# Design review: a helical minibinder against adenine phosphoribosyltransferase

The starting design is a 71-residue minibinder that lays two helices against adenine phosphoribosyltransferase, a purine salvage enzyme. Every structure and change in binding described here is a prediction, not a measurement.

Target sequence: MTASTKDILATAIRSIPDYPKPGIIFRDITTLLGDAAAFRLAVDELVKPYEGLGVDKIAGMEARGFILGGAMAHQLSAGFVPIRKKGKLPYRTVSMAYALEYGTDEMEIHVDAVKPGEKVILCDDLIATGGTAVGAVKLLRQIGAEVVSACFVIDLPDLGGRKALEALGVEVRTLAEFSGH

Starting design: QSLAEILKQIIEMLDKMRESIFKELRALMAQGKDDPENEALQDKNIETNNELNDRKLEAMELLMKVKKAEQ

The predicted pose of the binder on its target:
Amino acid sequence: MTASTKDILATAIRSIPDYPKPGIIFRDITTLLGDAAAFRLAVDELVKPYEGLGVDKIAGMEARGFILGGAMAHQLSAGFVPIRKKGKLPYRTVSMAYALEYGTDEMEIHVDAVKPGEKVILCDDLIATGGTAVGAVKLLRQIGAEVVSACFVIDLPDLGGRKALEALGVEVRTLAEFSGH
Amino acid sequence: QSLAEILKQIIEMLDKMRESIFKELRALMAQGKDDPENEALQDKNIETNNELNDRKLEAMELLMKVKKAEQ
């Protein structure tokens, strides 16, 4: 990915100061999603590293990871796996508790979301502290997925989420970085 | 050992138990399809995992409170 491409994508992302709390800058991708050229560029760049690798599934985290991951899965001729907060999926699900900066939460996936050994890429819009993404990787691996990579549009490297995933043996790919929060 | 260390050990033990449940569940799923006995065993494993995960969530919440009080 070129420096010009990175700048285009970063510019398409809306930054909202003091949201949801004072001192936080929320990185909002809805402006990128709504721009046809920026959205196409983002999805194309997310897909490139995985072309020809035999990816079986893209697992997207609710809700923006559904949008990005669905588009990726379509381009890669892969299946899509939704990961949701506990209680949102019908049918038989398994859940995983995970840590957040100021609390805990639970996620779930279908028990039959993958066949054992299937190659899965995790996708979301942003990686920050990595608690949600780490939980998702662990849950996917528990149902038998081979999760070797995760991709995000936005990296907040000062918050350590990339390092948390790399410590699990998961390669992390991102399109734009923002310092701070 | 501190209460925080005990809670970390409980969380780790719960995760090891859940890994064992998942291993059994994956084996059952590799065999079964339209076998009601196999499906019932799968359901028991799913329920056990979700119960253990509820216990893990409770322990994690308590650990956060304990770590805050120890500061």
């Amino acid at each position: 990915m070129t420096a010009s491409t990175k700048d285009i994508l970063a510019t398409a992302i809306r930054s909202i100061p003091d949201y949801p709390k004072p001192g936080i800058i929320f990185r909002d991708i809805t402006t990128l999603l709504g721009d046809a050229a920026a959205f196409r560029l983002a999805v194309d760049e997310l897909v490139k590293p995985y072309e020809g690798l035999g990816v079986d599934k893209i697992a997207g985290m609710e809700a923006r990871g559904f949008i990005l991951g669905g588009a990726m899965a379509h381009q890669l001729s892969a299946g899509f796996v939704p990961i949701r907060k506990k209680g949102k999926l019908p049918y038989r699900t398994v859940s995983m508790a995970y840590a957040l900066e100021y609390g805990t939460d639970e996620m779930e996936i279908h028990v039959d979301a993958v066949k054992p050994g299937e190659k899965v890429i995790l996708c979301d819009d942003l990686i920050a502290t990595g608690g949600t993404a780490v939980g998702a990787v662990k849950l996917l691996r528990q149902i038998g997925a081979e999760v070797v990579s995760a991709c995000f549009v936005i990296d907040l490297p000062d918050l350590g989420g990339r390092k948390a995933l790399e410590a699990l043996g998961v390669e992390v790919r991102t399109l734009a970085e923002f310092s701070g929060h | 050992q501190s209460l925080a260390e005990i809670l970390k050990q409980i969380i780790e033990m719960l995760d090891k138990m859940r890994e064992s449940i998942f291993k059994e569940l994956r084996a059952l799923m590799a065999q079964g399809k339209d076998d009601p006995e196999n499906e019932a065993l799968q359901d028991k494993n799913i329920e056990t995992n979700n119960e253990l995960n509820d216990r893990k969530l409770e322990a994690m919440e308590l650990l956060m409170k304990v770590k805050k009080a120890e500061q």

Binder helix 1 covers a largely nonpolar patch formed by target V94, V111, Q142 and I143. Helix 2 follows the target strand from T93 to A99 and reaches across to T104 and E106, while its D43 and D54 form salt bridges with target R92 and K86, respectively.

Each round modifies the parent sequence, meaning the best design so far. All substitutions are in the binder, and residues numbered 86 or higher belong to the target.

## Helix 2 along the target strands

Round 1 combines N50V, N53W and L57T. N50 hydrogen-bonds to target T93 and S95, N53 to S95, A97 and E106, and L57 rests on A97, T104 and E106. The result is a large predicted loss. The variant has no reliably modelled pose, but removing two hydrogen-bonding amides from beside the strand is a plausible cause.

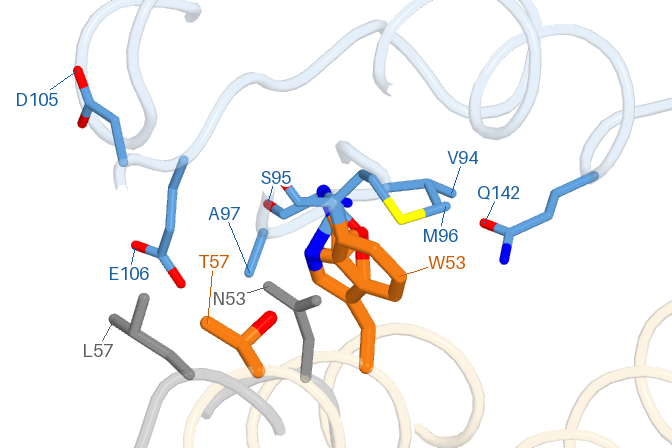
N53W and L57T near target S95, A97 and E106, with old side chains gray, new ones orange and target residues blue. Throughout, dashed lines are the polar contacts of just the one model drawn; a bond that most other predictions lack is treated as absent in the text.

Round 2 makes M60A, shortening a side chain that lies across target A97, Y98, A99 and T104. Predicted binding is reduced, and the binder's placement becomes uncertain. Alanine is probably too short to cover this surface.

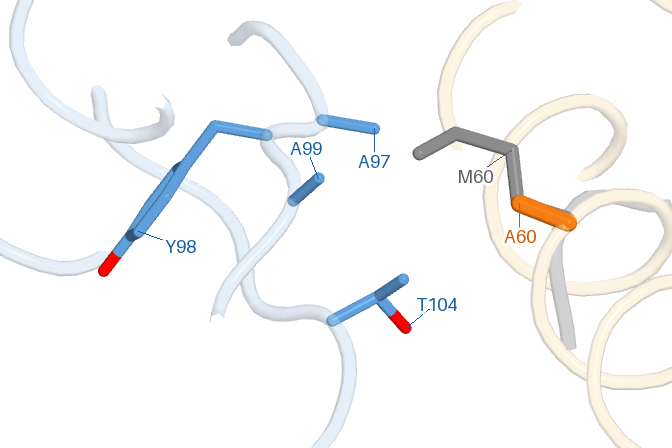
M60A beside target A97, Y98, A99 and T104.

Round 3 tries R26H, L57Q and M60T. R26 hydrogen-bonds to the target Q142 backbone and touches I143, while L57 and M60 share the surface around A97 and T104. The variant underperforms in silico. Without a dependable pose, lost nonpolar coverage is only a possible explanation, and the starting design remains the parent.

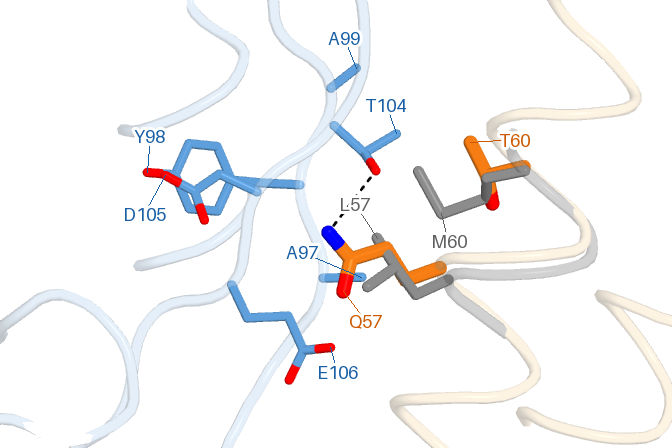
L57Q and M60T with target A97, Y98, T104 and E106.

## Around target Q142 and R92

Round 4 introduces N49Q where the asparagine only grazes target V94 and S95. The substitution is predicted to improve binding and is carried forward. Q49 hydrogen-bonds to target Q142, suggesting that the extra methylene brings its amide within reach. Nearby contacts also shift: binder K56 gains a hydrogen bond to the A97 backbone, while R26 loses its bond to Q142.

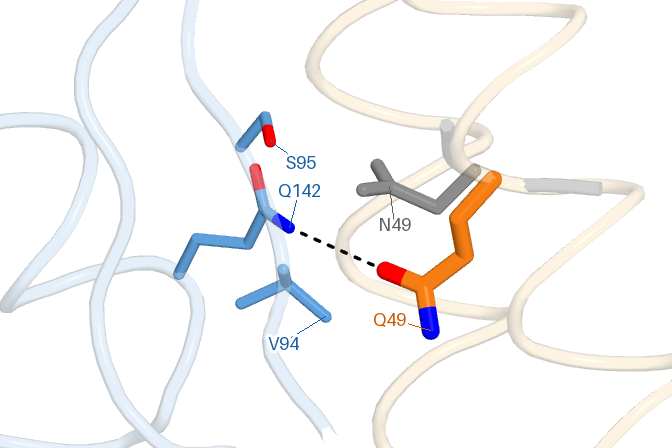
N49Q among target V94, S95 and Q142.

Round 5 makes D43E at the salt bridge with target R92. Predicted binding is essentially unchanged, so D43 stays. Glutamate forms the same bridge, which apparently accommodates either length of acid.

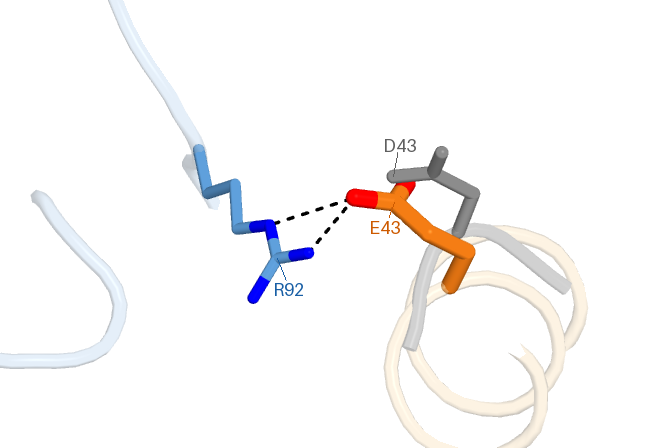
D43E opposite target R92.

Round 6 brings together R18M, F22M and E39I. In the parent, R18 hydrogen-bonds to target Q142 and the S95 backbone, F22 contacts V94, V111 and I143, and E39 scarcely reaches R92. A large predicted gain follows, and all three enter the parent sequence.

M18 lies against target M96, M22 fits against V94, Q142 and I143, and I39 remains peripheral. Binder R26 recovers its bond to the Q142 backbone and settles on I143 and G144. Flexible nonpolar side chains may seat helix 1 more comfortably, though no single substitution can be credited.

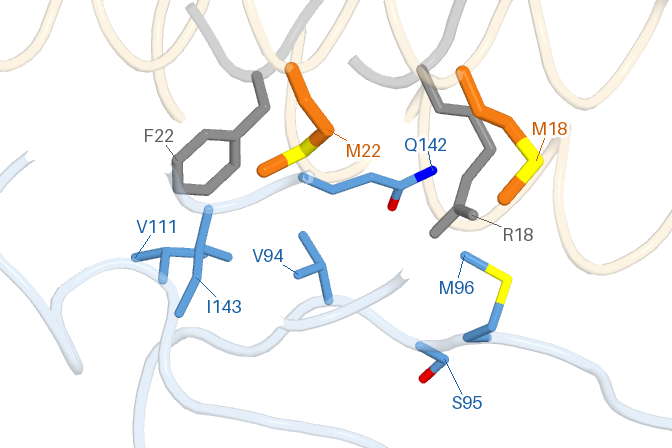
F22M and R18M with target V94, M96, V111, Q142 and I143.

## The strand near A97 and the interface edges

Round 7 tests R26H, N53S and M60V. R26 contacts target Q142 through G144, N53 hydrogen-bonds to E106 and the A97 backbone, and M60 spans A97 through A99 and T104. This variant is far inferior by the score. H26 and S53 both find hydrogen bonds, but V60 retains only T104. Lost coverage at position 60 would agree with round 2, although the other substitutions may contribute.

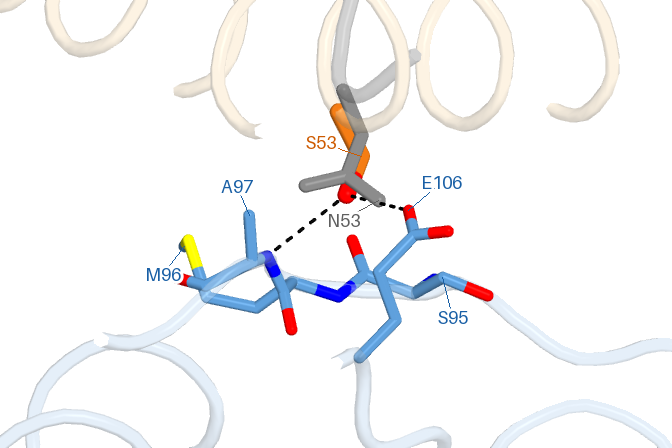
N53S beside target S95, M96, A97 and E106.

Round 8 pairs M18I with N53E. Both original residues touch target M96, and N53 also bonds to A97 and E106. The pair performs about as well as the parent in silico and is not adopted. I18 makes little contact, while E53 keeps the strand packing and the A97 backbone bond despite sitting near the like-charged E106. The contact between M18 and M96 therefore seems dispensable in this combination.

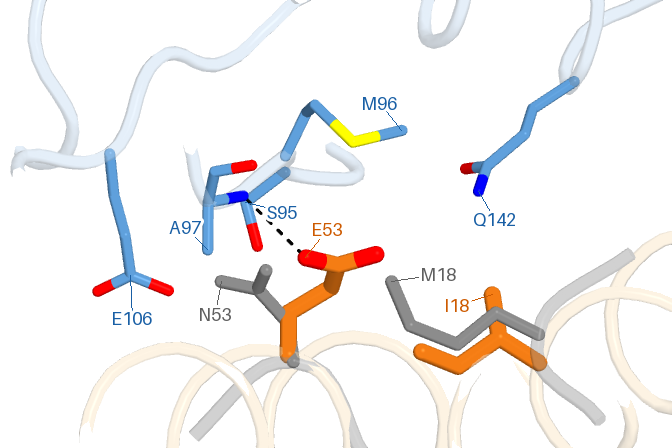
N53E and M18I near target M96, A97, E106 and Q142.

Round 9 applies R26G, L57Q and M64Q. R26 holds the target Q142 backbone, L57 covers A97, T104 and E106, and M64 leans on Y102 and G103. Together they are predicted to impair binding. Q57 adds a hydrogen bond to T104, and Q64 bonds to the L100 and G103 backbones, but G26 has no lasting contact. The new bonds may not repay the loss of arginine, and glycine could also destabilize helix 1.

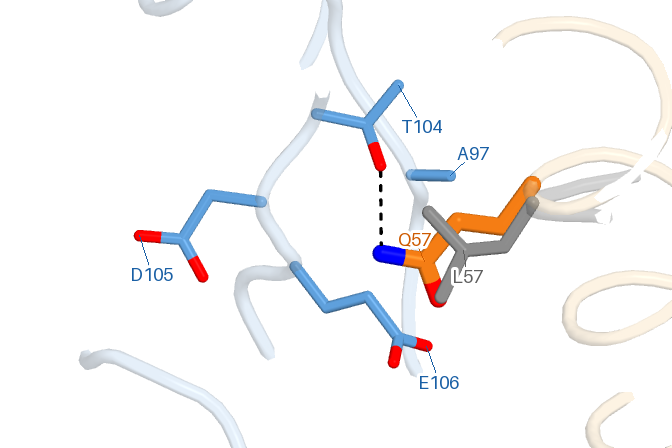
L57Q facing target A97, T104, D105 and E106.

## The V111 patch and the E106 surface

Round 10 combines M22H, L25I and N53F. M22 sits on target V94, Q142 and I143, L25 meets V111, and N53 bonds to A97 and E106. Predicted binding is sharply reduced, and no trustworthy pose emerges. Phenylalanine cannot supply the amide's hydrogen bonds, and histidine makes the patch contact more polar, so either could contribute, as could the reshaping at position 25.

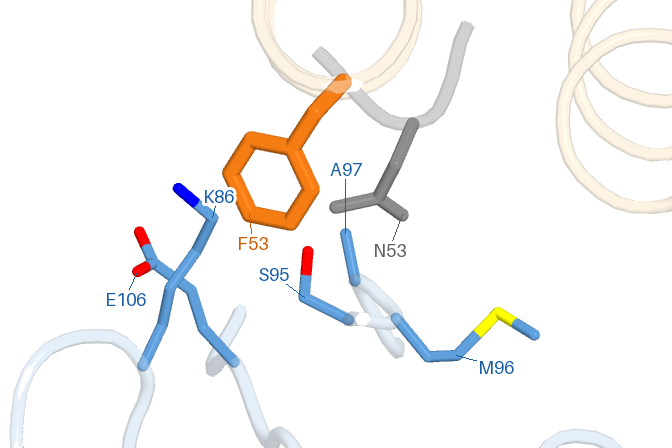
N53F with target K86, S95, M96, A97 and E106.

Round 11 changes only the leucine resting on target V111, through L25Y. The predicted loss is large, and the model cannot place the binder with confidence. This isolates position 25 as sensitive, perhaps because a bulky ring with a hydroxyl does not fit where leucine does.

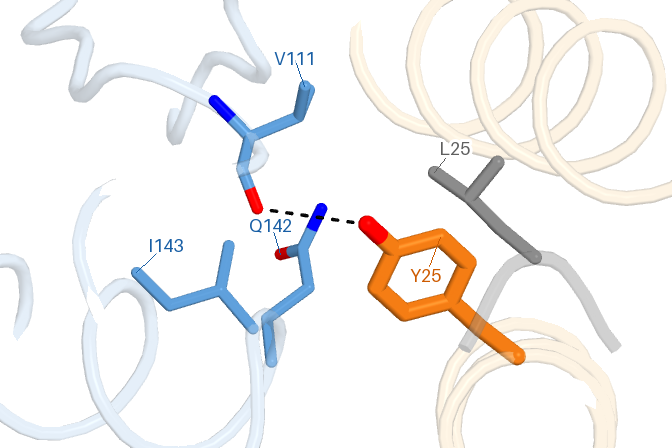
L25Y near target V111, Q142 and I143.

Round 12 makes Q42N, L57K and M64R. Q42 hydrogen-bonds to target R92, L57 lies over A97, T104 and E106, and M64 touches Y102 and G103. The variant underperforms badly in silico. K57 forms a salt bridge with E106 but leaves T104, N42 hardly reaches R92, and R64 keeps the earlier contacts. Binder M29 also loses V111. The added charge pair apparently cannot offset these losses.

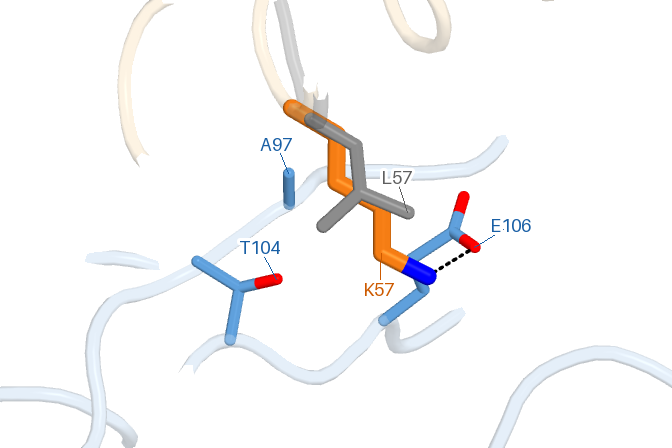
L57K opposite target A97, T104 and E106.

Round 13 introduces L25I, K56L and L57R. L25 contacts target V111, K56 contacts A97, and L57 covers A97, T104 and E106. By the score, the result is far inferior. I25 loses steady contact, while L56 reaches both A97 and Y98. R57 pairs with E106 but approaches the positive K86, and binder Q49 loses its bond to Q142. Poorer packing at V111 and charge repulsion are both plausible costs.

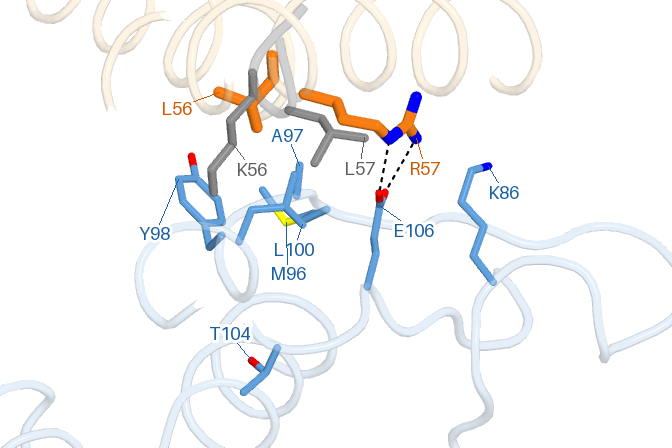
L57R and K56L among target K86, A97, Y98, L100 and E106.

Round 14 couples M29I with Q49S. M29 lies against target V111 and D112, while Q49 touches V94 and hydrogen-bonds to Q142. The pair is predicted to impair binding severely. Neither replacement keeps a stable target contact, which suggests that side-chain reach matters at one or both positions.

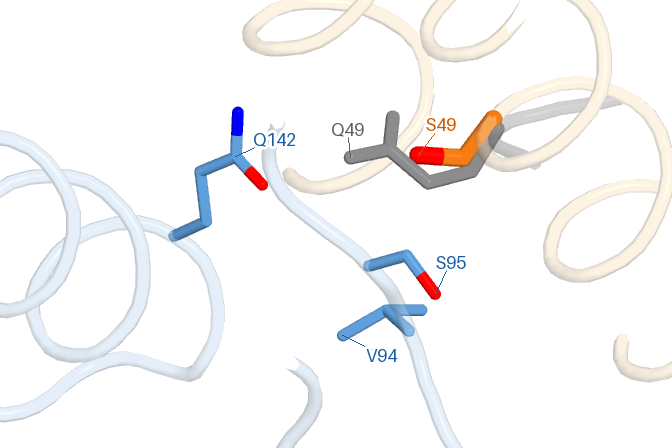
Q49S with target V94, S95 and Q142.

Round 15 tries M22S, I46E and E61N. M22 covers target V94, Q142 and I143, I46 contacts R92 and V111, and E61 only brushes T104. A large predicted loss results, with the binding pose unresolved. A small polar residue and an acid are probably poor partners for the nonpolar patch.

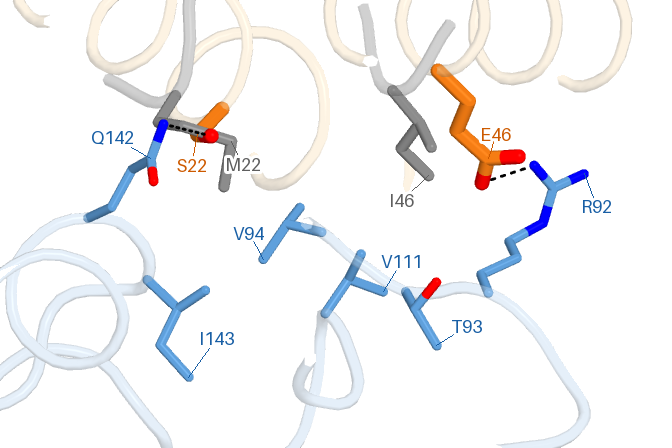
I46E and M22S near target R92, V94, V111 and I143.

## Helix 2 beside target T104

Round 16 makes M64N in the parent sequence, still that of round 6, where methionine touches target Y102 and G103. There is no appreciable change in predicted binding, and M64 is kept. N64 only skims G103 and T104, so packing at this edge appears to contribute little.

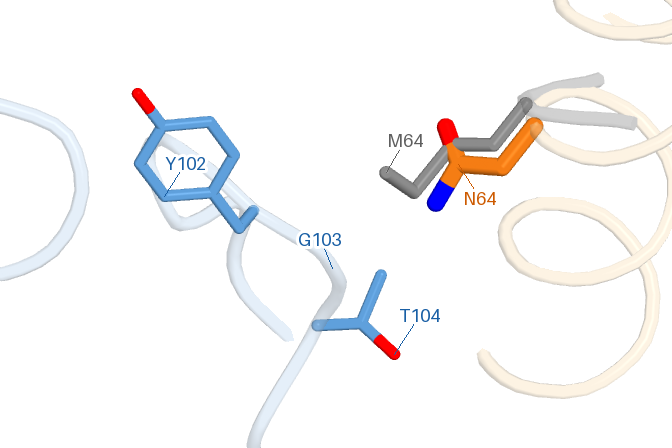
M64N beside target Y102, G103 and T104.

Round 17 repeats M60A on the current parent, whose methionine still spans target A97, Y98, A99 and T104. It gives a predicted loss. A60 retains only a faint contact with T104, supporting the inference that this position needs a long side chain to cover the strand.

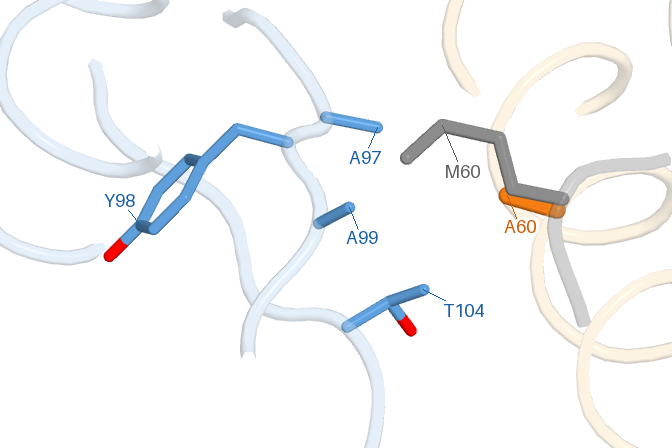
M60A facing target A97 through A99 and T104.

Round 18 pairs L57F with E61K. L57 rests on target A97, T104 and E106, while E61 is at the margin of T104. The variant outperforms the parent in silico and replaces it. F57 keeps leucine's contacts and adds D105, whereas K61 stays marginal. Broader packing by the ring is a likely reason, but the charge reversal near an acidic stretch of the target could also help, and the two are not tested separately.

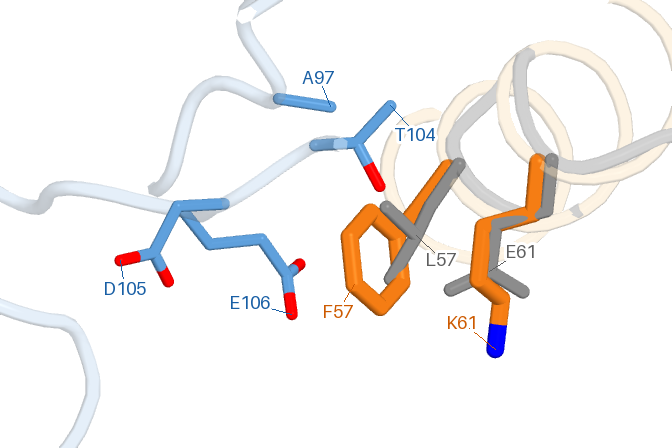
L57F and E61K with target A97, T104, D105 and E106.

## The whole interface

The best design comes from round 18 and carries R18M, F22M, E39I, N49Q, L57F and E61K. It is far superior to the start by the score, and its interface is modelled with confidence.

Final design: QSLAEILKQIIEMLDKMMESIMKELRALMAQGKDDPENIALQDKNIETQNELNDRKFEAMKLLMKVKKAEQ

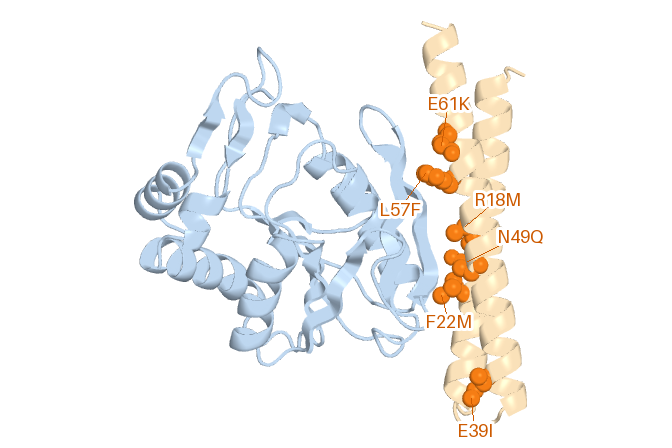
The final complex, with the target pale blue, the binder pale orange and side chains that differ from the start as orange spheres.

On the patch formed by target V94, V111 and I143, the predictions favor nonpolar side chains of suitable shape and reach: binder M22, L25, M29 and I46. Beside them, they favor long polar residues, with Q49 and R26 hydrogen-bonding to target Q142. Q49 is the only substitution with a predicted gain on its own.

Along the strands, the favored design keeps the amides N50 and N53 bonded to the target backbone, followed by the large nonpolar F57 and M60 over A97 and T104. Binder Q42 and an acid at position 43 engage target R92, and D54 pairs with K86, although that pair is never varied. Positions 18 and 64 appear more permissive.

The predictions argue most directly against tyrosine at 25 and alanine at 60. Evidence from combined substitutions also discourages polar residues at 22 and 46, isoleucine at 25 or 29, replacing R26, shortening Q42 or Q49, aromatics at 53, and polar or charged residues at 57. Variants that add hydrogen bonds or salt bridges while giving up existing packing repeatedly underperform in silico, so the predictions favor preserving that packing first.